The starting design is a helical minibinder of 77 residues, and its target is a bacterial DNA-binding protein of the MmcQ/YjbR family.

Target sequence: MATLTFETVRKLGLSLPGVTDGTAYGAPALKFDRKILACVPTNKSAEPDCIVVRIDFDHRARLLEQHPETYYITGHYERYPSVLVRLSAITQAGLSELLTQACAAVSAPRASQAVKSRHSKGM

Starting design: MSRREYERHKRILKKFFKKYKGEKEKIFKEVKEEFEQIVEEGSIAGMENLINYLKKNKKEIIKENPSFKELYKELGI

Here is the predicted structure of the unmutated complex.
């Protein structure tokens, strides 16, 4: 059984250009362009041993449909452009790929084409 | 958290960060960055997370940066 932890997430994320360590609401986090990229969840609706990763809503819908054993949301996270990820279910390769995609999602709308991220982003 | 509560918190936090824009402490900068992302996204869930963090860690945050005492008073937490 692979035992991925936030330390695994951190190591993979820090290998990506522009990703740094930080905190999100007091919890361990990765940041990209000073924005929260991924973090240990702080809301009690989240399961233990998972992380929150910033992605647009269309990408989230695909992940929830294709891999409900790995990805989920709760009511608190419904309108938050992110997905909850069970570390017990995601592979290290899948995690690396997701974090790369997350960097694109948090980029400034005019600086890079986010796949889709939120209602007020840009143009 | 309701849209009205979100807007109230947003106004209070904006005023606080404007007043103390010269602060250099780590926790001040981190909370400011989180707030800025919340506003950019219009994220009620993000604001709820930030307010809950502030509530849970009130003593520690004020000890590290006493300017936050004013913020807590204005937020009513």
């Amino acid at each position: 059984m692979a035992t991925l932890t936030f330390e695994t997430v951190r190591k993979l994320g820090l290998s990506l250009p522009g990703v740094t360590d930080g905190t999100a609401y007091g919890a361990p986090a990765l940041k990209f362009d000073r924005k929260i990229l991924a973090c240990v969840p702080t809301n009690k609706s989240a399961e233990p041993d998972c992380i929150v990763v910033r992605i647009d809503f269309d990408h989230r819908a695909r992940l929830l449909e294709q891999h409900p054993e790995t990805y989920y949301i709760t009511g608190h996270y419904e309108r938050y452009p992110s997905v909850l990820v069970r570390l017990s279910a995601i592979t290290q390769a899948g995690l690396s790929e997701l974090l790369t995609q997350a960097c694109a999602a948090v980029s400034a709308p005019r600086a890079s084409q986010a796949v889709k991220s939120r209602h007020s982003k840009g143009m | 958290m309701s849209r009205r509560e979100y807007e109230r918190h947003k106004r209070i936090l904006k005023k606080f960060f404007k007043k103390y824009k010269g602060e250099k402490e780590k926790i001040f900068k981190e909370v400011k960055e989180e707030f800025e992302q919340i506003v950019e996204e219009g994220s009620i869930a993000g604001m709820e997370n930030l307010i809950n963090y502030l509530k849970k860690n009130k003593k520690e945050i004020i000890k590290e940066n006493p300017s936050f005492k004013e913020l807590y008073k204005e937020l009513g937490i």

Every structure here is predicted, and every outcome comes from comparing computed interface scores rather than from measurement.

The binder rests on the target with its second and third helices. Helix 2 is rich in acids, and its Glu33, Glu40 and Glu41 form salt bridges with the target's Lys31, Lys35 and Arg54, respectively. Helix 3 lies against the target's aromatic residues Tyr25, His76 and Tyr80. Each design below adds one mutation to the current lead, which at first is the starting design.

## Design 1: E41K

The binder's Glu41, the helix 2 partner of target Arg54, becomes lysine. The mutation is computed to be strongly unfavorable and is dropped. No reliable bound pose emerges, probably because a salt bridge gives way to repulsion between positive charges.

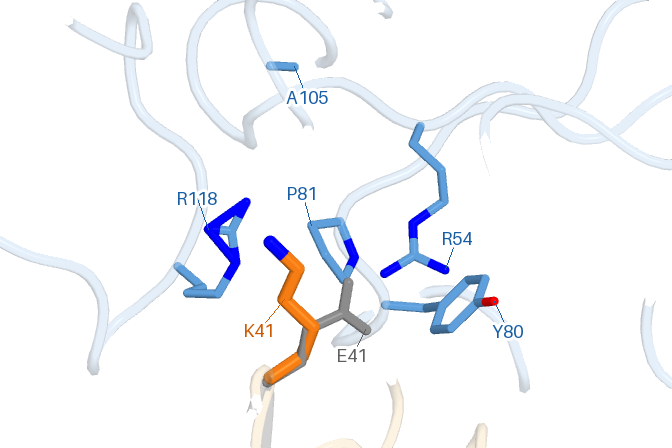
E41K laid onto the lead's pose near target Arg54 and Tyr80, with the old side chain gray, the new one orange and target residues blue. Here and below, any dashes link polar atoms that lie close in one sampled model; the text goes by what most predictions agree on, which may be fewer bonds.

## Design 2: L50I

On binder helix 3, Leu50 leans against target Tyr25, and L50I substitutes its isomer. The score is essentially unchanged, so leucine stays. Ile50 touches the same ring, suggesting that either shape fits, and a salt bridge appears between binder Glu36 and target Arg34 without evident benefit.

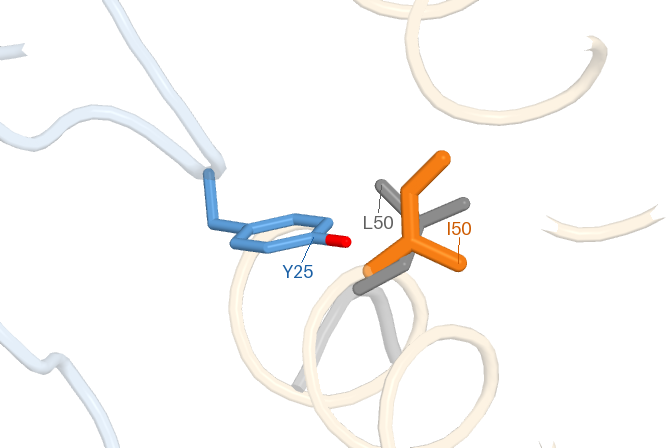
L50I beside target Tyr25.

## Design 3: E34R

Arginine replaces Glu34 of binder helix 2, which touches target Ala24 and Tyr25 and hydrogen-bonds to the Tyr25 backbone. The modelled interaction gets much weaker, and the lead stands. The binder can no longer be placed with confidence. Arginine is longer, positive and a hydrogen-bond donor, so it probably cannot take the carboxylate's place against the backbone.

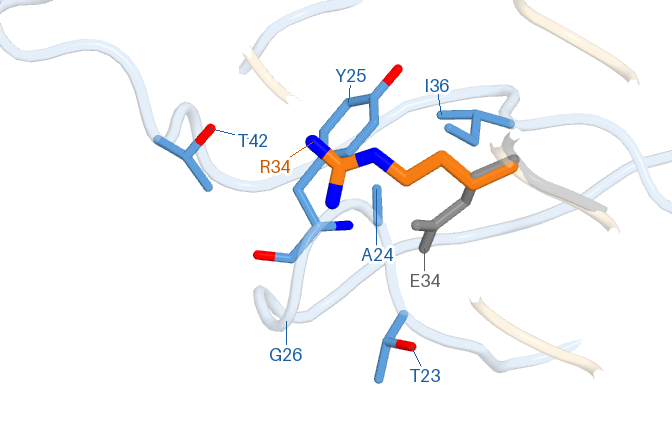
E34R laid onto the lead's pose near target Ala24 and Tyr25.

## Design 4: E40K

This mutation reverses the charge of binder Glu40, which pairs with target Lys35 from helix 2. By the score, the design is far inferior and is set aside. Its pose is uncertain, and the likely cause is one lysine repelling another.

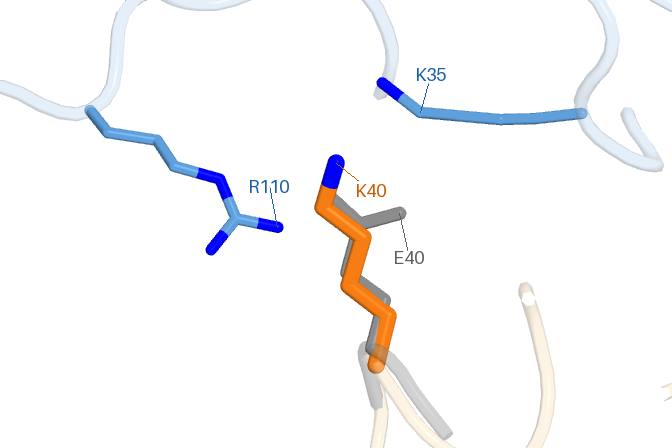
E40K with target Lys35 and Arg110.

## Design 5: I44E

Ile44, at the start of binder helix 3, has no consistent contact with the target. Changing it to glutamate is computed to be favorable, and this design becomes the current lead. Glu44 forms a salt bridge with target Arg79, while binder Glu30 loses its hydrogen bond to target Thr23. Engaging an additional positive charge appears to outweigh that loss.

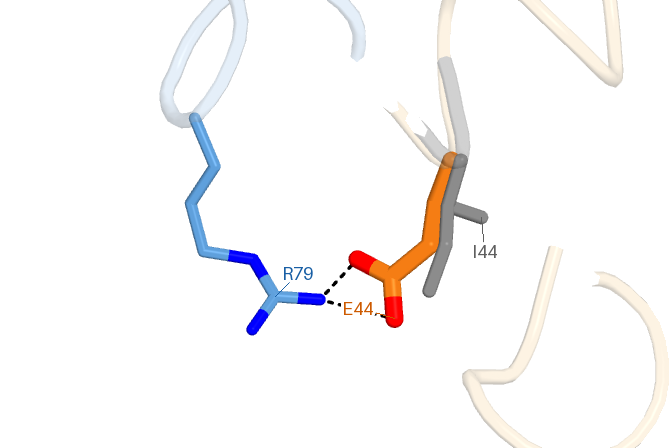
I44E beside target Arg79.

## Design 6: A45Y

In the current lead, Ala45 of helix 3 sits against target His76 and Tyr80. With tyrosine in its place, the modelled interaction gets far weaker, so alanine stays. The prediction finds no convincing pose, which suggests that a ring cannot fit where a methyl group did.

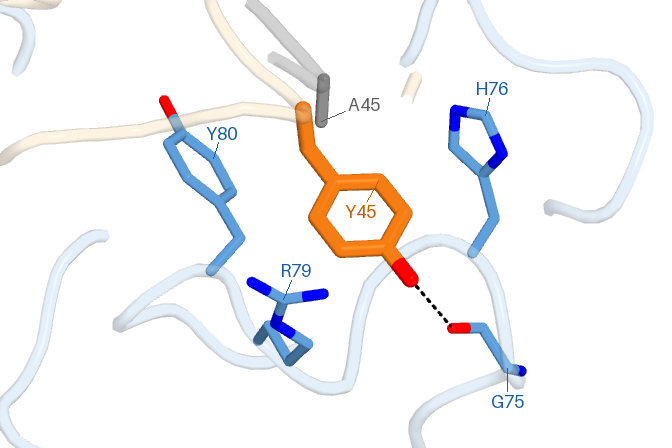
A45Y among target His76, Arg79 and Tyr80.

## Design 7: L50W

Binder Leu50, still against target Tyr25, now becomes tryptophan. This is expected to reduce affinity sharply and is not kept. No dependable complex is predicted. Since isoleucine is tolerated here, the trouble is probably the bulk of the indole ring.

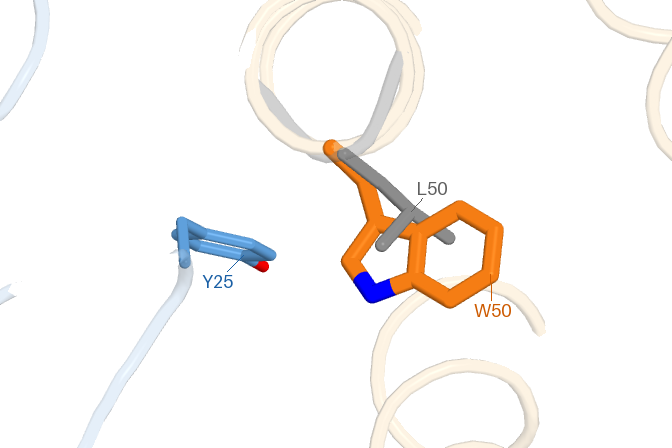
L50W laid onto the lead's pose beside target Tyr25.

## Design 8: N49Y

Asn49 of binder helix 3 touches target Tyr25 and hydrogen-bonds to target His76. Tyrosine at this position is computed to be highly unfavorable, leaving the lead as it is. The binder's placement becomes uncertain, plausibly because the large ring crowds the site and cannot reproduce the short side chain's hydrogen bond.

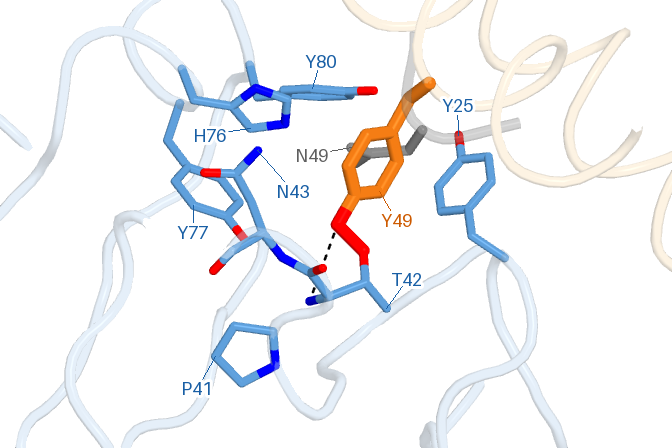
N49Y among target Tyr25, His76, Tyr77 and Tyr80.

## Design 9: A45Q

Glutamine replaces binder Ala45, the neighbor of target His76 and Tyr80. The design is inferior by the score and is dropped. Gln45 keeps both contacts, and binder Glu30 regains its bond to target Thr23. However, the binder's Glu41 and Ser43 lose touch with target Pro81 and Tyr80, and its Glu48 loses a hydrogen bond to target His76. As with tyrosine, size seems to be the problem, though a flexible chain may be easier to accommodate.

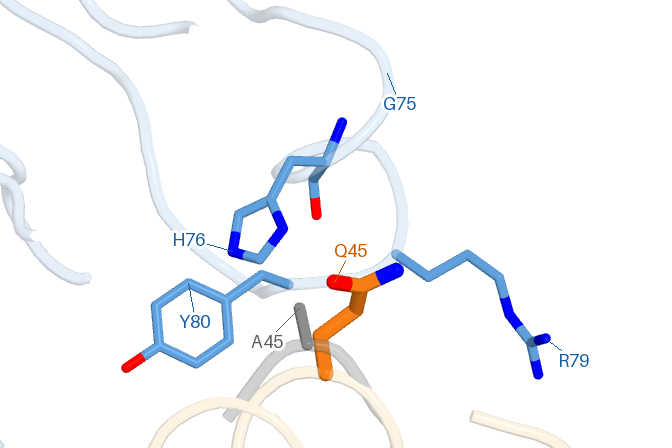
A45Q with target Gly75, His76 and Tyr80.

## Design 10: Y53E

Tyr53 on binder helix 3 covers target Tyr25 and Gly26, and here it becomes glutamate. Affinity is expected to fall steeply, so tyrosine remains. No trustworthy pose is found. A charged side chain is probably a poor substitute for the ring's broad packing surface.

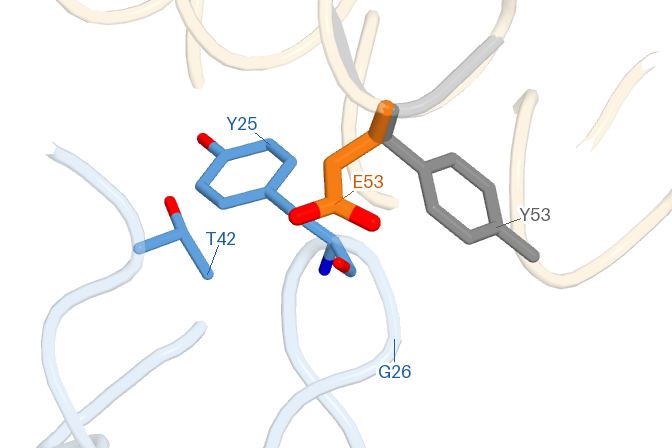
Y53E laid onto the lead's pose near target Tyr25 and Gly26.

## Design 11: N49D

Binder Asn49, in contact with target Tyr25 and His76, becomes the similarly shaped aspartate. The modelled interaction gets stronger, and N49D joins I44E in the current lead. Asp49 retains the packing on Tyr25 and the hydrogen bond to His76, while binder Glu48 loses its own bond to that histidine. The contacts alone do not explain the gain, although a charged acceptor may make a better hydrogen bond.

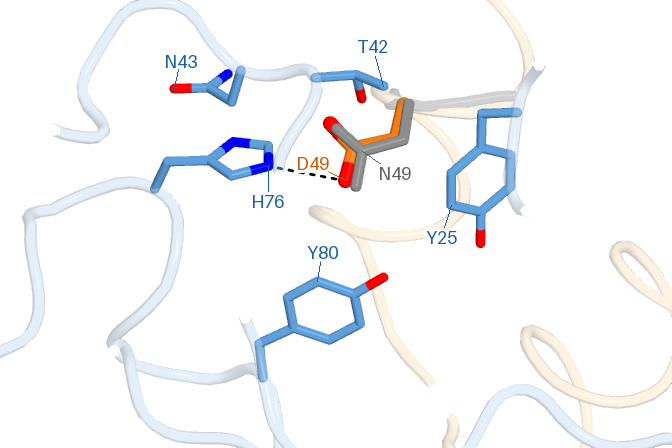
N49D among target Tyr25, Asn43 and His76.

## Design 12: K21P

Proline replaces Lys21, a binder loop residue with no lasting target contact. The mutation is computed to be neutral and is not adopted. Pro21 does not engage the target either, which likely explains the indifference.

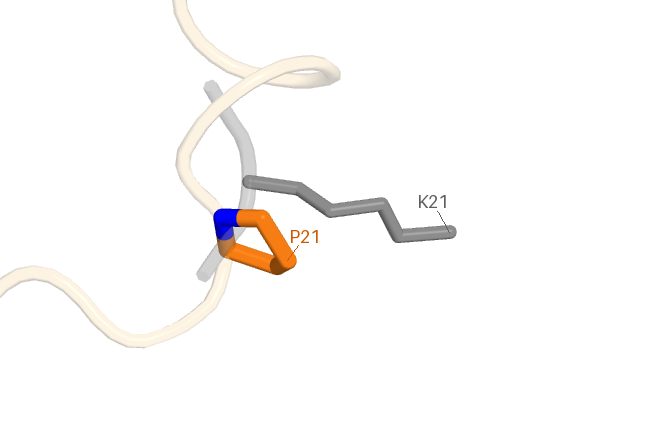
K21P, with no target residue near enough to be drawn.

## Design 13: D49M

Methionine takes the place of binder Asp49, which touches target Tyr25 and bonds to target His76. The modelled interaction weakens, so aspartate stays. Met49 lies against target Tyr25 and Tyr80 but lacks the hydrogen bond. The binder's Ile38 also loses contact with Tyr25, as do its Ala45 and Glu48 with His76. Together with N49Y, this suggests that the site favors a short polar side chain.

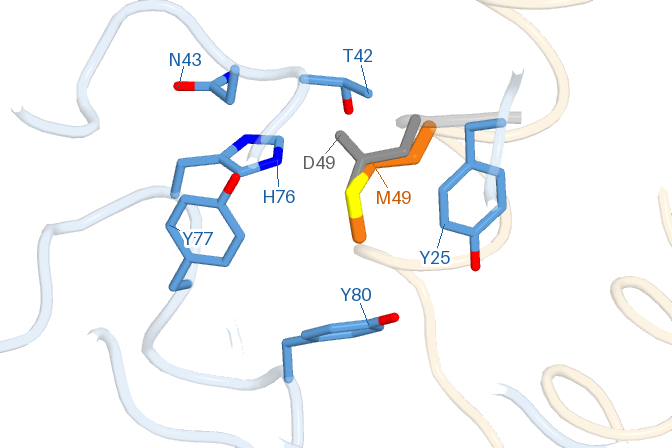
D49M among target Tyr25, His76 and Tyr80.

## Design 14: E34D

Binder Glu34 touches target Tyr25 and bonds to its backbone, and E34D shortens it by one carbon. This is expected to enhance affinity and is carried into the current lead. Asp34 keeps both interactions. Elsewhere, binder Glu30 now touches target Thr23 and binder Asp49 hydrogen-bonds to target Asn43, while binder Glu41 leaves target Pro81. The shorter acid may let the helices settle more snugly.

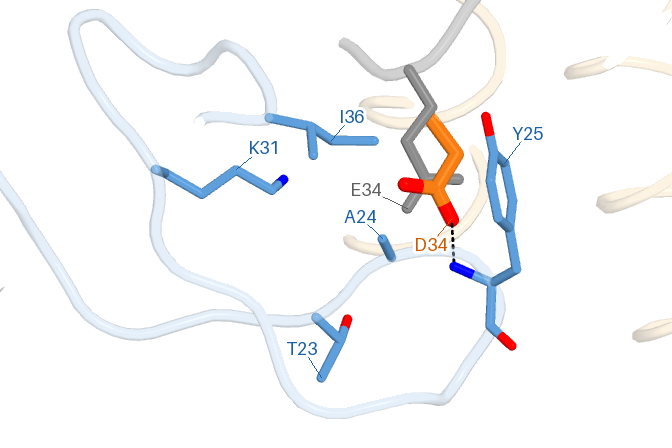
E34D near target Thr23, Ala24 and Tyr25.

## Design 15: Q37E

Gln37 of binder helix 2 lies against target Lys35 and Ile36 and hydrogen-bonds to the Ile36 backbone. With glutamate here, the design is superior by the score and becomes the current lead. Glu37 preserves those contacts and adds a salt bridge to target Arg54, though binder Ser43 parts from target Tyr80. The gain probably comes from adding a complementary charge with little change in shape.

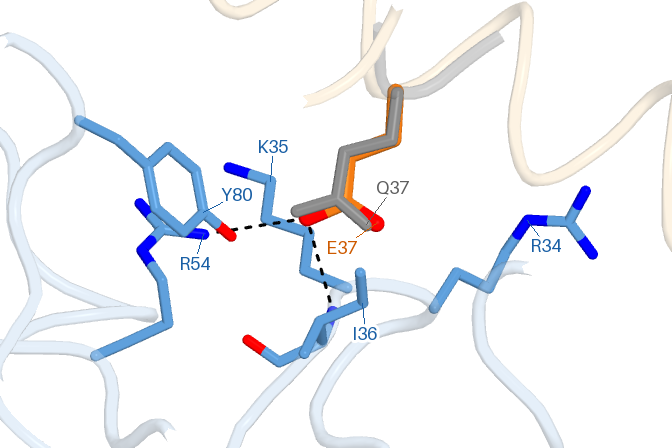
Q37E with target Lys35, Ile36 and Arg54.

## Design 16: E48H

Glu48 on binder helix 3, resting against target His76, becomes histidine. The modelled interaction is about as strong as before, and the lead is retained. His48 makes the same contact, so charge seems to matter little here.

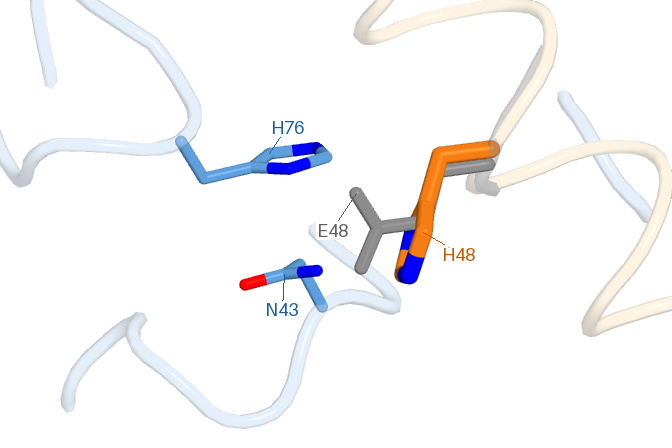
E48H beside target Asn43 and His76.

## Design 17: E36D

In the current lead, Glu36 of helix 2 forms a salt bridge with target Arg34. Shortening it to aspartate is expected to leave affinity about the same, so glutamate stays. Asp36 has no stable target contact, which suggests that this bridge contributes little.

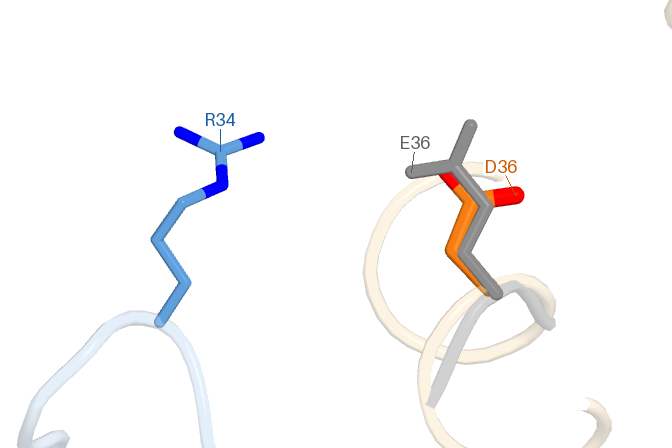
E36D near target Arg34.

## What this target wants from a binder

The best design overall is Design 15, which carries E34D, Q37E, I44E and N49D. It is far superior to the starting design by the score, and its interface is predicted with confidence.

Final design: MSRREYERHKRILKKFFKKYKGEKEKIFKEVKEDFEEIVEEGSEAGMEDLINYLKKNKKEIIKENPSFKELYKELGI

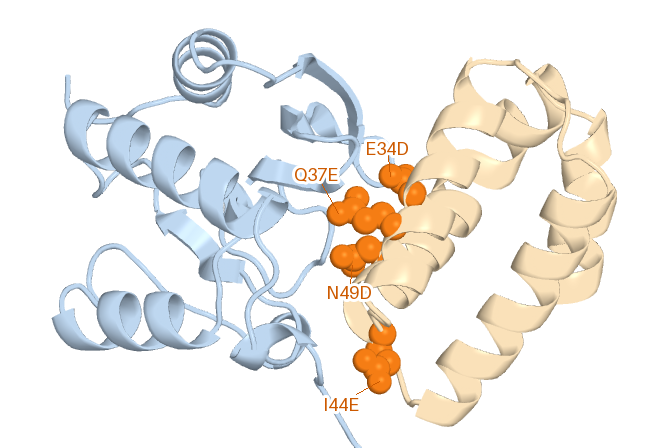
The final complex, with the target pale blue, the binder pale orange and the side chains changed by E34D, Q37E, I44E and N49D as orange spheres.

The predictions favor acidic side chains facing the target's basic ones: binder Glu37 and Glu41 at Arg54, Glu40 at Lys35, and Glu44 at Arg79. They prefer aspartate at binder positions 34 and 49, where a short acid hydrogen-bonds to the target's Tyr25 backbone and to His76, respectively. Against the target's aromatic residues, they favor a small alanine at position 45, a medium aliphatic side chain at 50 and the tyrosine ring at 53. Binder positions 21, 36 and 48 tolerate the one substitution tried at each.

The predictions argue against positive charge at binder positions 34, 40 and 41, larger side chains at 45, 49 and 50, and an acid in place of Tyr53. They favor added negative charge where it meets a suitable partner and leaves the packing around target Tyr25 and His76 intact.